The target is a Rieske 2Fe-2S domain-containing protein from Flavobacteriales: MKHEDLDWIAFSPETQAELARHSEEGFMIIVQQKRVGDIVLTYHNDRWHAMKNRCPHQGFSFVGGRITPAGEIECPIHKYRFNLNDGKEKSQTCPSVPIYPIREEEGRYEIGIKKSIWSFLRF

The starting binder is a nanobody, numbered sequentially along its chain: QVQLVESGGGLVQAGGSLRLSCAASGRTSTIVYMGWFRQAPGKEREFVAAILWNTGSTYYADSVKGRFTISRDNAKNTVYLQMNSLKPEDTAVYYCAATNIFRNPRIESYYGYWGQGTQVTVSS

Computed backbone of the complex, before any changes:
Amino acid sequence: MKHEDLDWIAFSPETQAELARHSEEGFMIIVQQKRVGDIVLTYHNDRWHAMKNRCPHQGFSFVGGRITPAGEIECPIHKYRFNLNDGKEKSQTCPSVPIYPIREEEGRYEIGIKKSIWSFLRF
Amino acid sequence: QVQLVESGGGLVQAGGSLRLSCAASGRTSTIVYMGWFRQAPGKEREFVAAILWNTGSTYYADSVKGRFTISRDNAKNTVYLQMNSLKPEDTAVYYCAATNIFRNPRIESYYGYWGQGTQVTVSS
């Protein structure tokens, strides 16, 4: 994903504290983001990952699933697996899950969200 | 922002039953677990029971297994604690709590939303 196409938005202070305190393999937290809705944040292989908290198969939450050693989130309902880096489903029978990049800027975590078409228009 | 309102506390004789309710409102879509903690006088608050909202999986403290049942009503965003075979040691303030963290639901520090508590008193 091209970084110049993203708005970088800091998480709330409460979420920042949770991310700092719980940087542990397989940890999951659900947060709401104003522009994209419910997001699952999970820690895998020393990195935070963010994705839409809605399994593309039938719209269930990912909560209750697991993170595989290969870096996939497994939906708890039908066991479909989606790559944490690009959101692609392992067997390619489901649509991809939206993935949001995470960066750490001056000790704070930020989520990258695609700029709206308005951000490219003259005022 | 989640608000939790408990009800159903009171005085009951040993061996009796009581049902607690907790209604959630606000941004409830981020709730992962809802559960109950209790605090007896002079003691630290302790885990009682929790339910995973997405799957309905339940978790209990050893001291209440077989006597207490946690359940939910998804349509009402409400969790219940059915307490049977009550003992004087169950006397405590019972707190409803909710967390947006999917990890060990027994850990109090993961819960960011709390009710005001409801008193349960079990007389001998």

The site centers on a target strand running from Ile29 to Gln32, with Phe27 and Met28 leading into it. Nearby are the target's Asp38, a loop from Ser61 to Gly65, and a stretch carrying Glu18, Arg21, His22 and Glu24. Every structure and binding effect described here is computed, not measured.

The first mutant combines Asn54→Ser in CDR2 with Asn100→Met in CDR3, and ranks worse than the starting design. Asn54 hydrogen-bonds to the backbone of target Ser61 and Val63, while Asn100 lies against target Ile29 and hydrogen-bonds to the backbone of Ile30. Serine has less reach and methionine lacks an amide, but the mutant cannot be docked reliably, and either could be responsible.

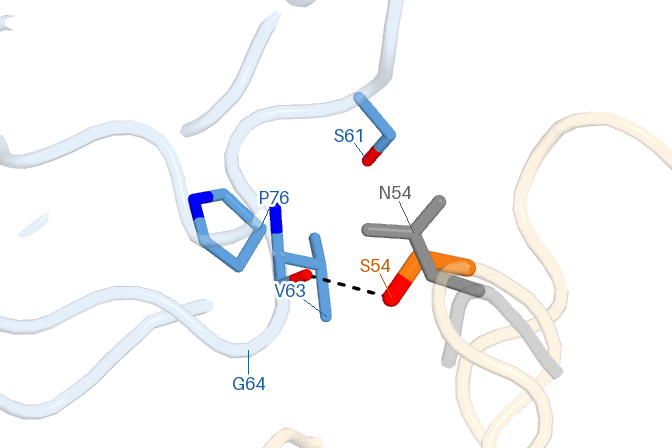
Asn54→Ser near target Ser61, Val63 and Gly64, with the old side chain gray, the new one orange and target residues blue. The close-ups each come from a single predicted structure, whose polar contacts are dashed; the text follows the consensus of the predictions, so the two can differ.

Val32→Ile with Ser109→Gly is predicted to diminish binding sharply. Val32, in CDR1, nestles against target Ile30 and Val63, whereas Ser109, in CDR3, has no lasting contact. The mutant's placement is uncertain. An extra carbon may crowd the hydrophobic patch, or glycine may loosen the loop.

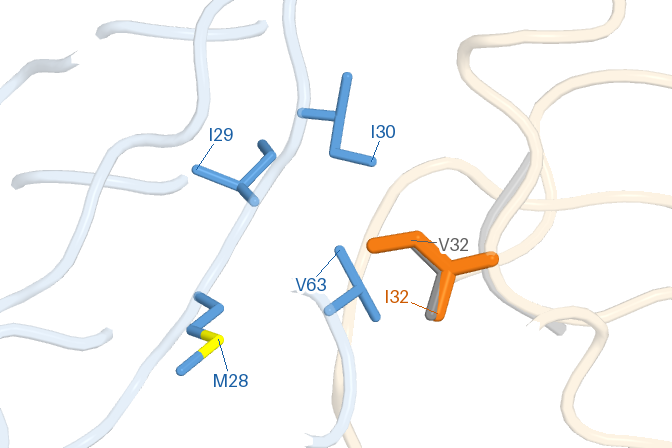
Val32→Ile beside target Ile30 and Val63.

Arg27→Tyr, in CDR1, improves the modelled interface. The arginine only grazes target Gln32, but tyrosine rests against Gln32 and Asp38 and hydrogen-bonds to the latter. A rigid ring with a polar tip seems to suit this polar edge. The substitution is carried forward.

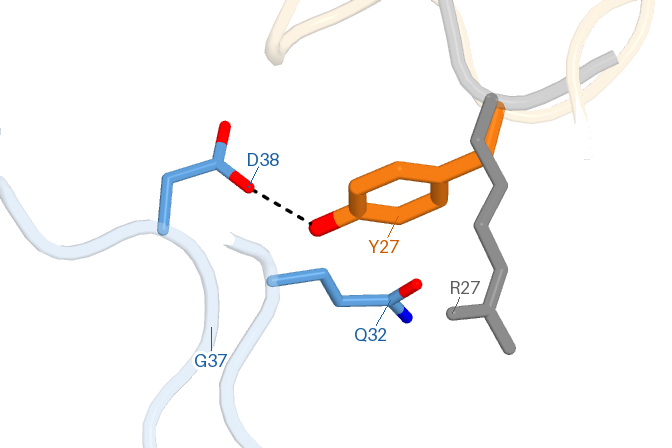
Arg27→Tyr with target Gln32 and Asp38.

With Phe102→Arg, the nanobody is far less likely to bind, by the model, and has no dependable docked position. Phe102, in CDR3, makes a backbone hydrogen bond with target Met28 and sits against Met28, Val63 and Gly64. A flexible, charged chain is probably a poor replacement for a ring on that largely nonpolar surface.

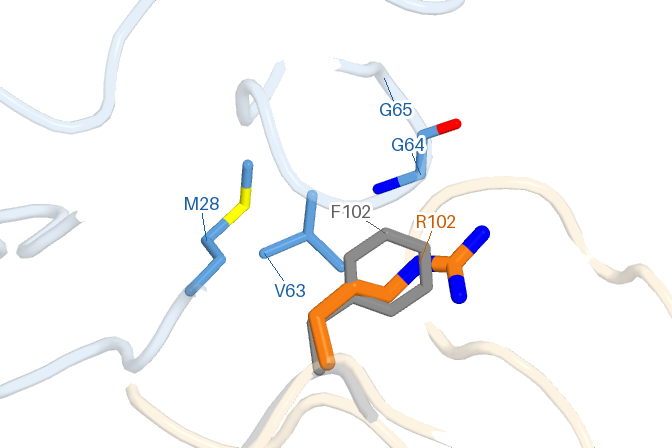
Phe102→Arg among target Met28, Val63, Gly64 and Gly65.

Ser29→His with Phe102→Val also ranks far worse, leaving the binding geometry unresolved. Histidine is much bulkier than Ser29, which hydrogen-bonds to target Asp38. Valine keeps position 102 hydrophobic but may be too short to cover Met28 and Val63. The two effects cannot be separated.

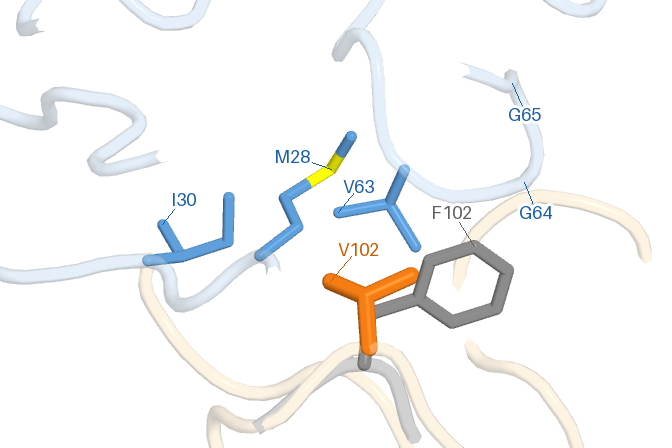
Phe102→Val near target Met28, Val63 and Gly64.

Thr30→Val with Asn100→Tyr underperforms badly in silico. Both original residues lie along the target strand, with Thr30 against Ile30, Val31 and Gln32. Valine keeps threonine's shape without its hydroxyl, and tyrosine puts a large ring where Asn100 meets the strand's backbone. Either could disturb the fit, and no trustworthy complex emerges to show which.

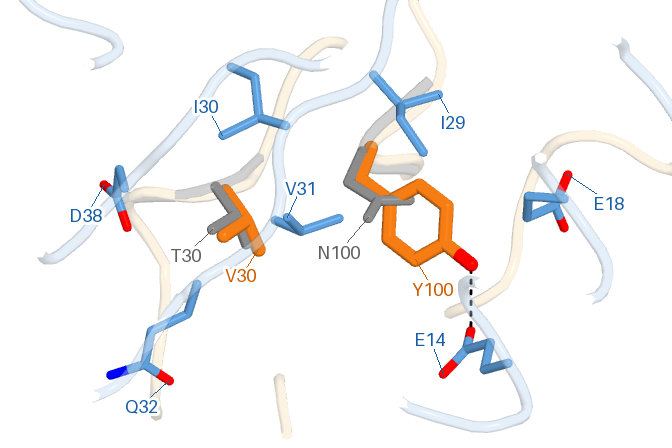
Asn100→Tyr and Thr30→Val along target Ile29, Ile30, Val31 and Gln32.

Trp53→Met with Phe102→Tyr outperforms the best design so far in silico. Position 53, in CDR2, has no persistent target contact either way. Tyr102 keeps the backbone bond to target Met28 and the packing on Met28, Val63 and Gly64. Elsewhere, binder Ile101 loses its packing on target Glu18, and binder Arg103 its packing on target Glu24. These contacts don't explain the gain, and both substitutions are kept.

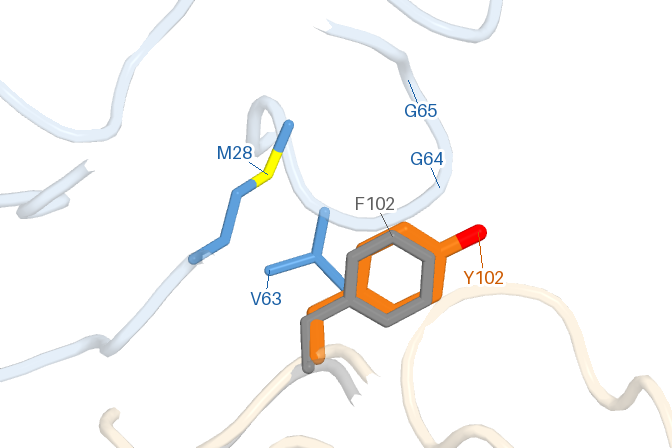
Phe102→Tyr against target Met28, Val63 and Gly64.

The modelled interface deteriorates severely with Tyr27→Glu and Tyr102→Glu. Glu27 only brushes target Gln32 and loses the hydrogen bond to Asp38, which may repel it. Glu102 retains tyrosine's contacts and even hydrogen-bonds to the backbone of target Gly64. Sheltering a charge against nonpolar residues could cost more than that bond returns, though the loss may also come from position 27.

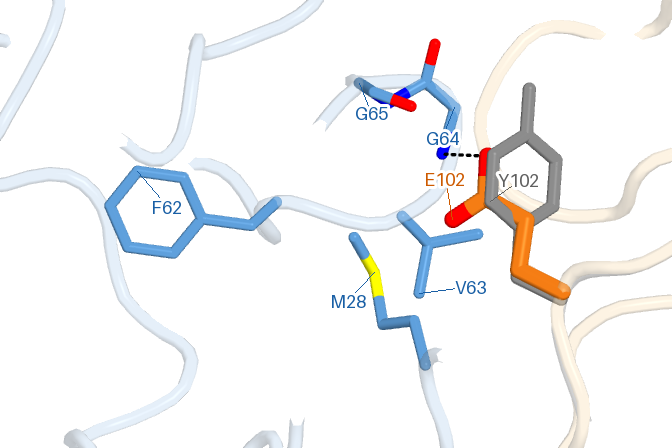
Tyr102→Glu among target Met28, Val63 and Gly64.

Tyr102→Arg with Arg103→Glu ranks far worse and yields no convincing arrangement. Arginine at 102 has already fared poorly alone. Arg103 lies against target Phe27 and forms a salt bridge with Glu24, so reversing its charge would be expected to turn attraction into repulsion.

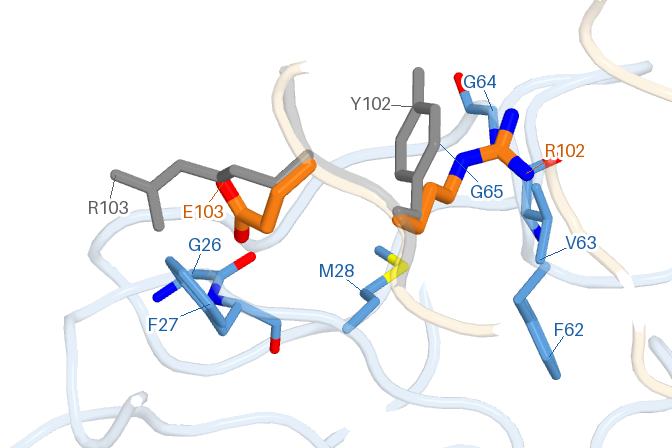
Tyr102→Arg and Arg103→Glu, overlaid on the earlier design's pose, near target Phe27, Met28 and Val63.

Val32→Leu with Tyr110→Arg is predicted to diminish binding greatly. Leucine is longer and branches differently from the valine that fits against target Ile30 and Val63. Arginine replaces a CDR3 ring resting on target His22 and Phe27. With the docking uncertain, neither can be singled out.

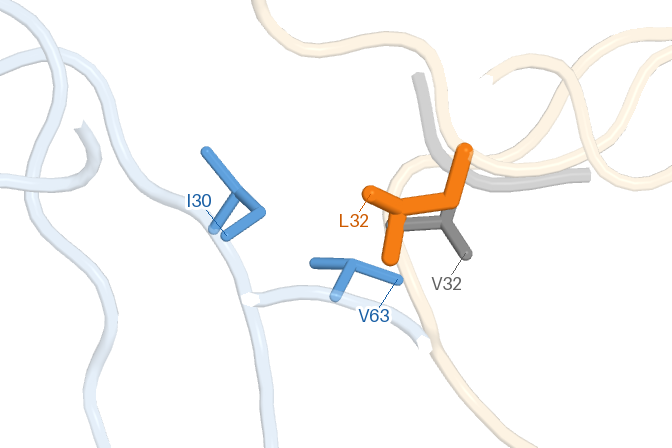
Val32→Leu next to target Ile30 and Val63.

Tyr27→Lys makes the nanobody less likely to bind, by the model. Lysine might seem a natural partner for target Asp38, but it only skims Gln32, much as the original arginine did. This position appears to reward the ring's fit more than a complementary charge.

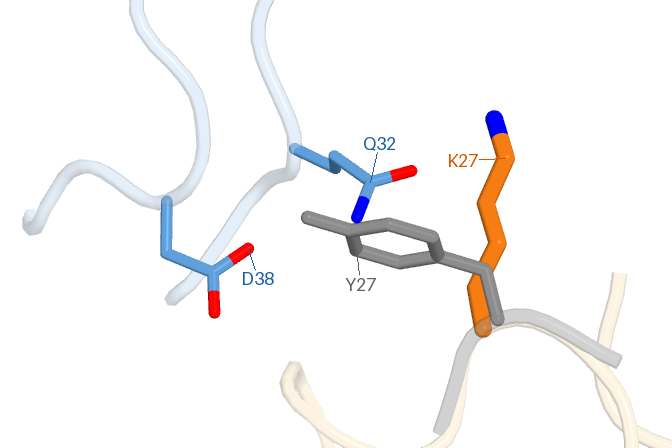
Tyr27→Lys near target Gln32 and Asp38.

Val32→Pro with Tyr110→Lys falls far behind in silico, with no well-defined placement. Proline removes a backbone NH and constrains the chain where valine meets target Ile30 and Val63. Lysine removes the ring from target His22 and Phe27. This mutant alone cannot apportion the loss.

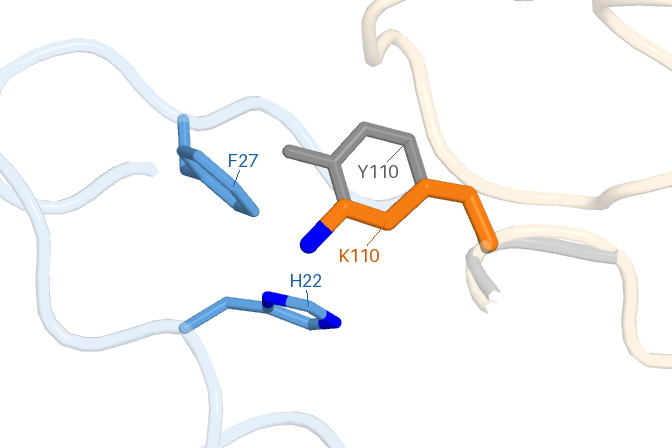
Tyr110→Lys, overlaid on the earlier design's pose, beside target His22 and Phe27.

Ser29→Tyr, on its own, ranks far worse. Serine's small hydroxyl hydrogen-bonds to target Asp38, and with tyrosine the model finds no credible fit. Together with the earlier histidine mutant, this suggests there is little room for a ring here.

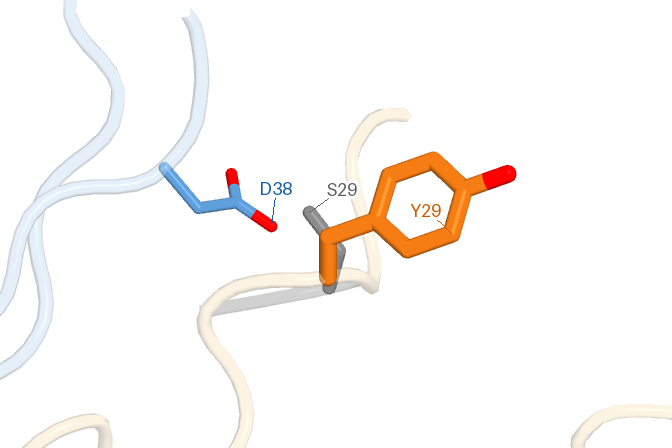
Ser29→Tyr beside target Asp38.

Tyr110→Lys alone is predicted to boost binding. Lysine gives up the packing on target His22 and Phe27 but forms a salt bridge with Glu18, and binder Ile101 regains its contact with that glutamate. These gains apparently outweigh the nearby positive charge of target Arg21. The substitution is carried forward, and it points to Val32→Pro as the likely problem in the earlier pairing.

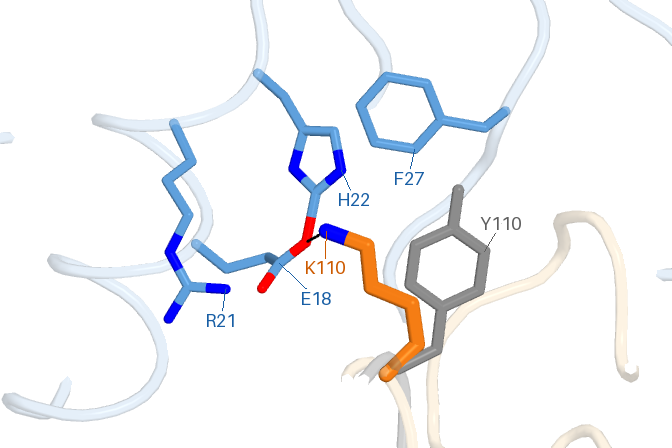
Tyr110→Lys with target Glu18, Arg21, His22 and Phe27.

Leu52→Ile with Asn54→Ser leaves the ranking essentially unchanged, and is not adopted. Position 52 only grazes the target's Val63 loop with either residue. Ser54 loses asparagine's hydrogen bond and packing with Val63, keeping light contact with Ser61 and Val63. That bond therefore looks dispensable, which casts suspicion on Asn100→Met in the first mutant, although the backgrounds differ.

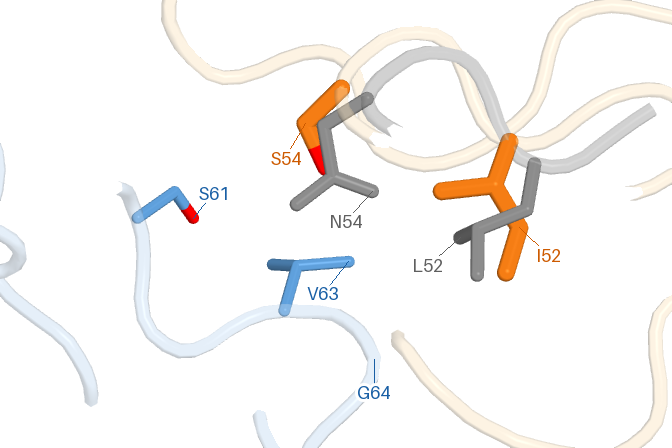
Asn54→Ser and Leu52→Ile near target Ser61, Val63 and Gly64.

The best design overall carries Arg27→Tyr, Trp53→Met, Phe102→Tyr and Tyr110→Lys. It ranks far better than the start, and its interface is predicted with confidence. In this complex, Tyr102 also hydrogen-bonds to the backbone of target Gly64, while Tyr27 retains only its packing on Gln32.

The final sequence is: QVQLVESGGGLVQAGGSLRLSCAASGYTSTIVYMGWFRQAPGKEREFVAAILMNTGSTYYADSVKGRFTISRDNAKNTVYLQMNSLKPEDTAVYYCAATNIYRNPRIESKYGYWGQGTQVTVSS

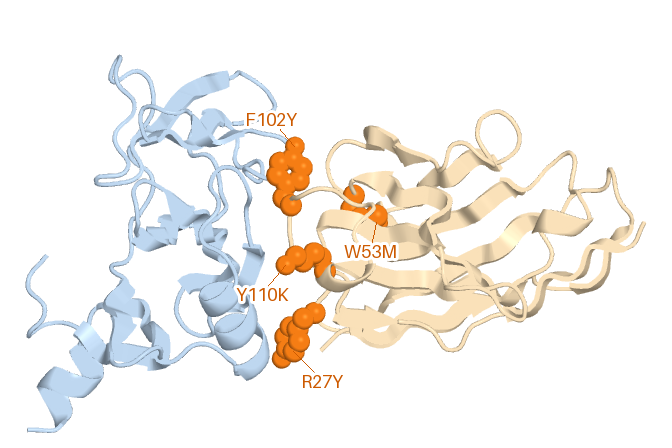
The final complex, with the target pale blue, the binder pale orange and side chains that differ from the start as orange spheres.

Against this target, the predictions favor a CDR3 that pairs with the backbone of target Met28 and Ile30, using an aromatic residue at 102 to cover Met28, Val63 and Gly64 and an asparagine at 100. Beside it, they favor Arg103 and Lys110, positive charges facing target Glu24 and Glu18. In CDR1, they favor tyrosine at 27 against target Gln32, a small serine at 29 for Asp38, and the original Thr30 and Val32 along the strand. CDR2 appears more forgiving.

The clearest things to avoid are arginine at 102, a bulky ring at 29 and a charged chain in place of Tyr27. Replacing Val32 or Asn100, or reversing the charge at 103, also looks unfavorable, though those substitutions were only tested alongside others.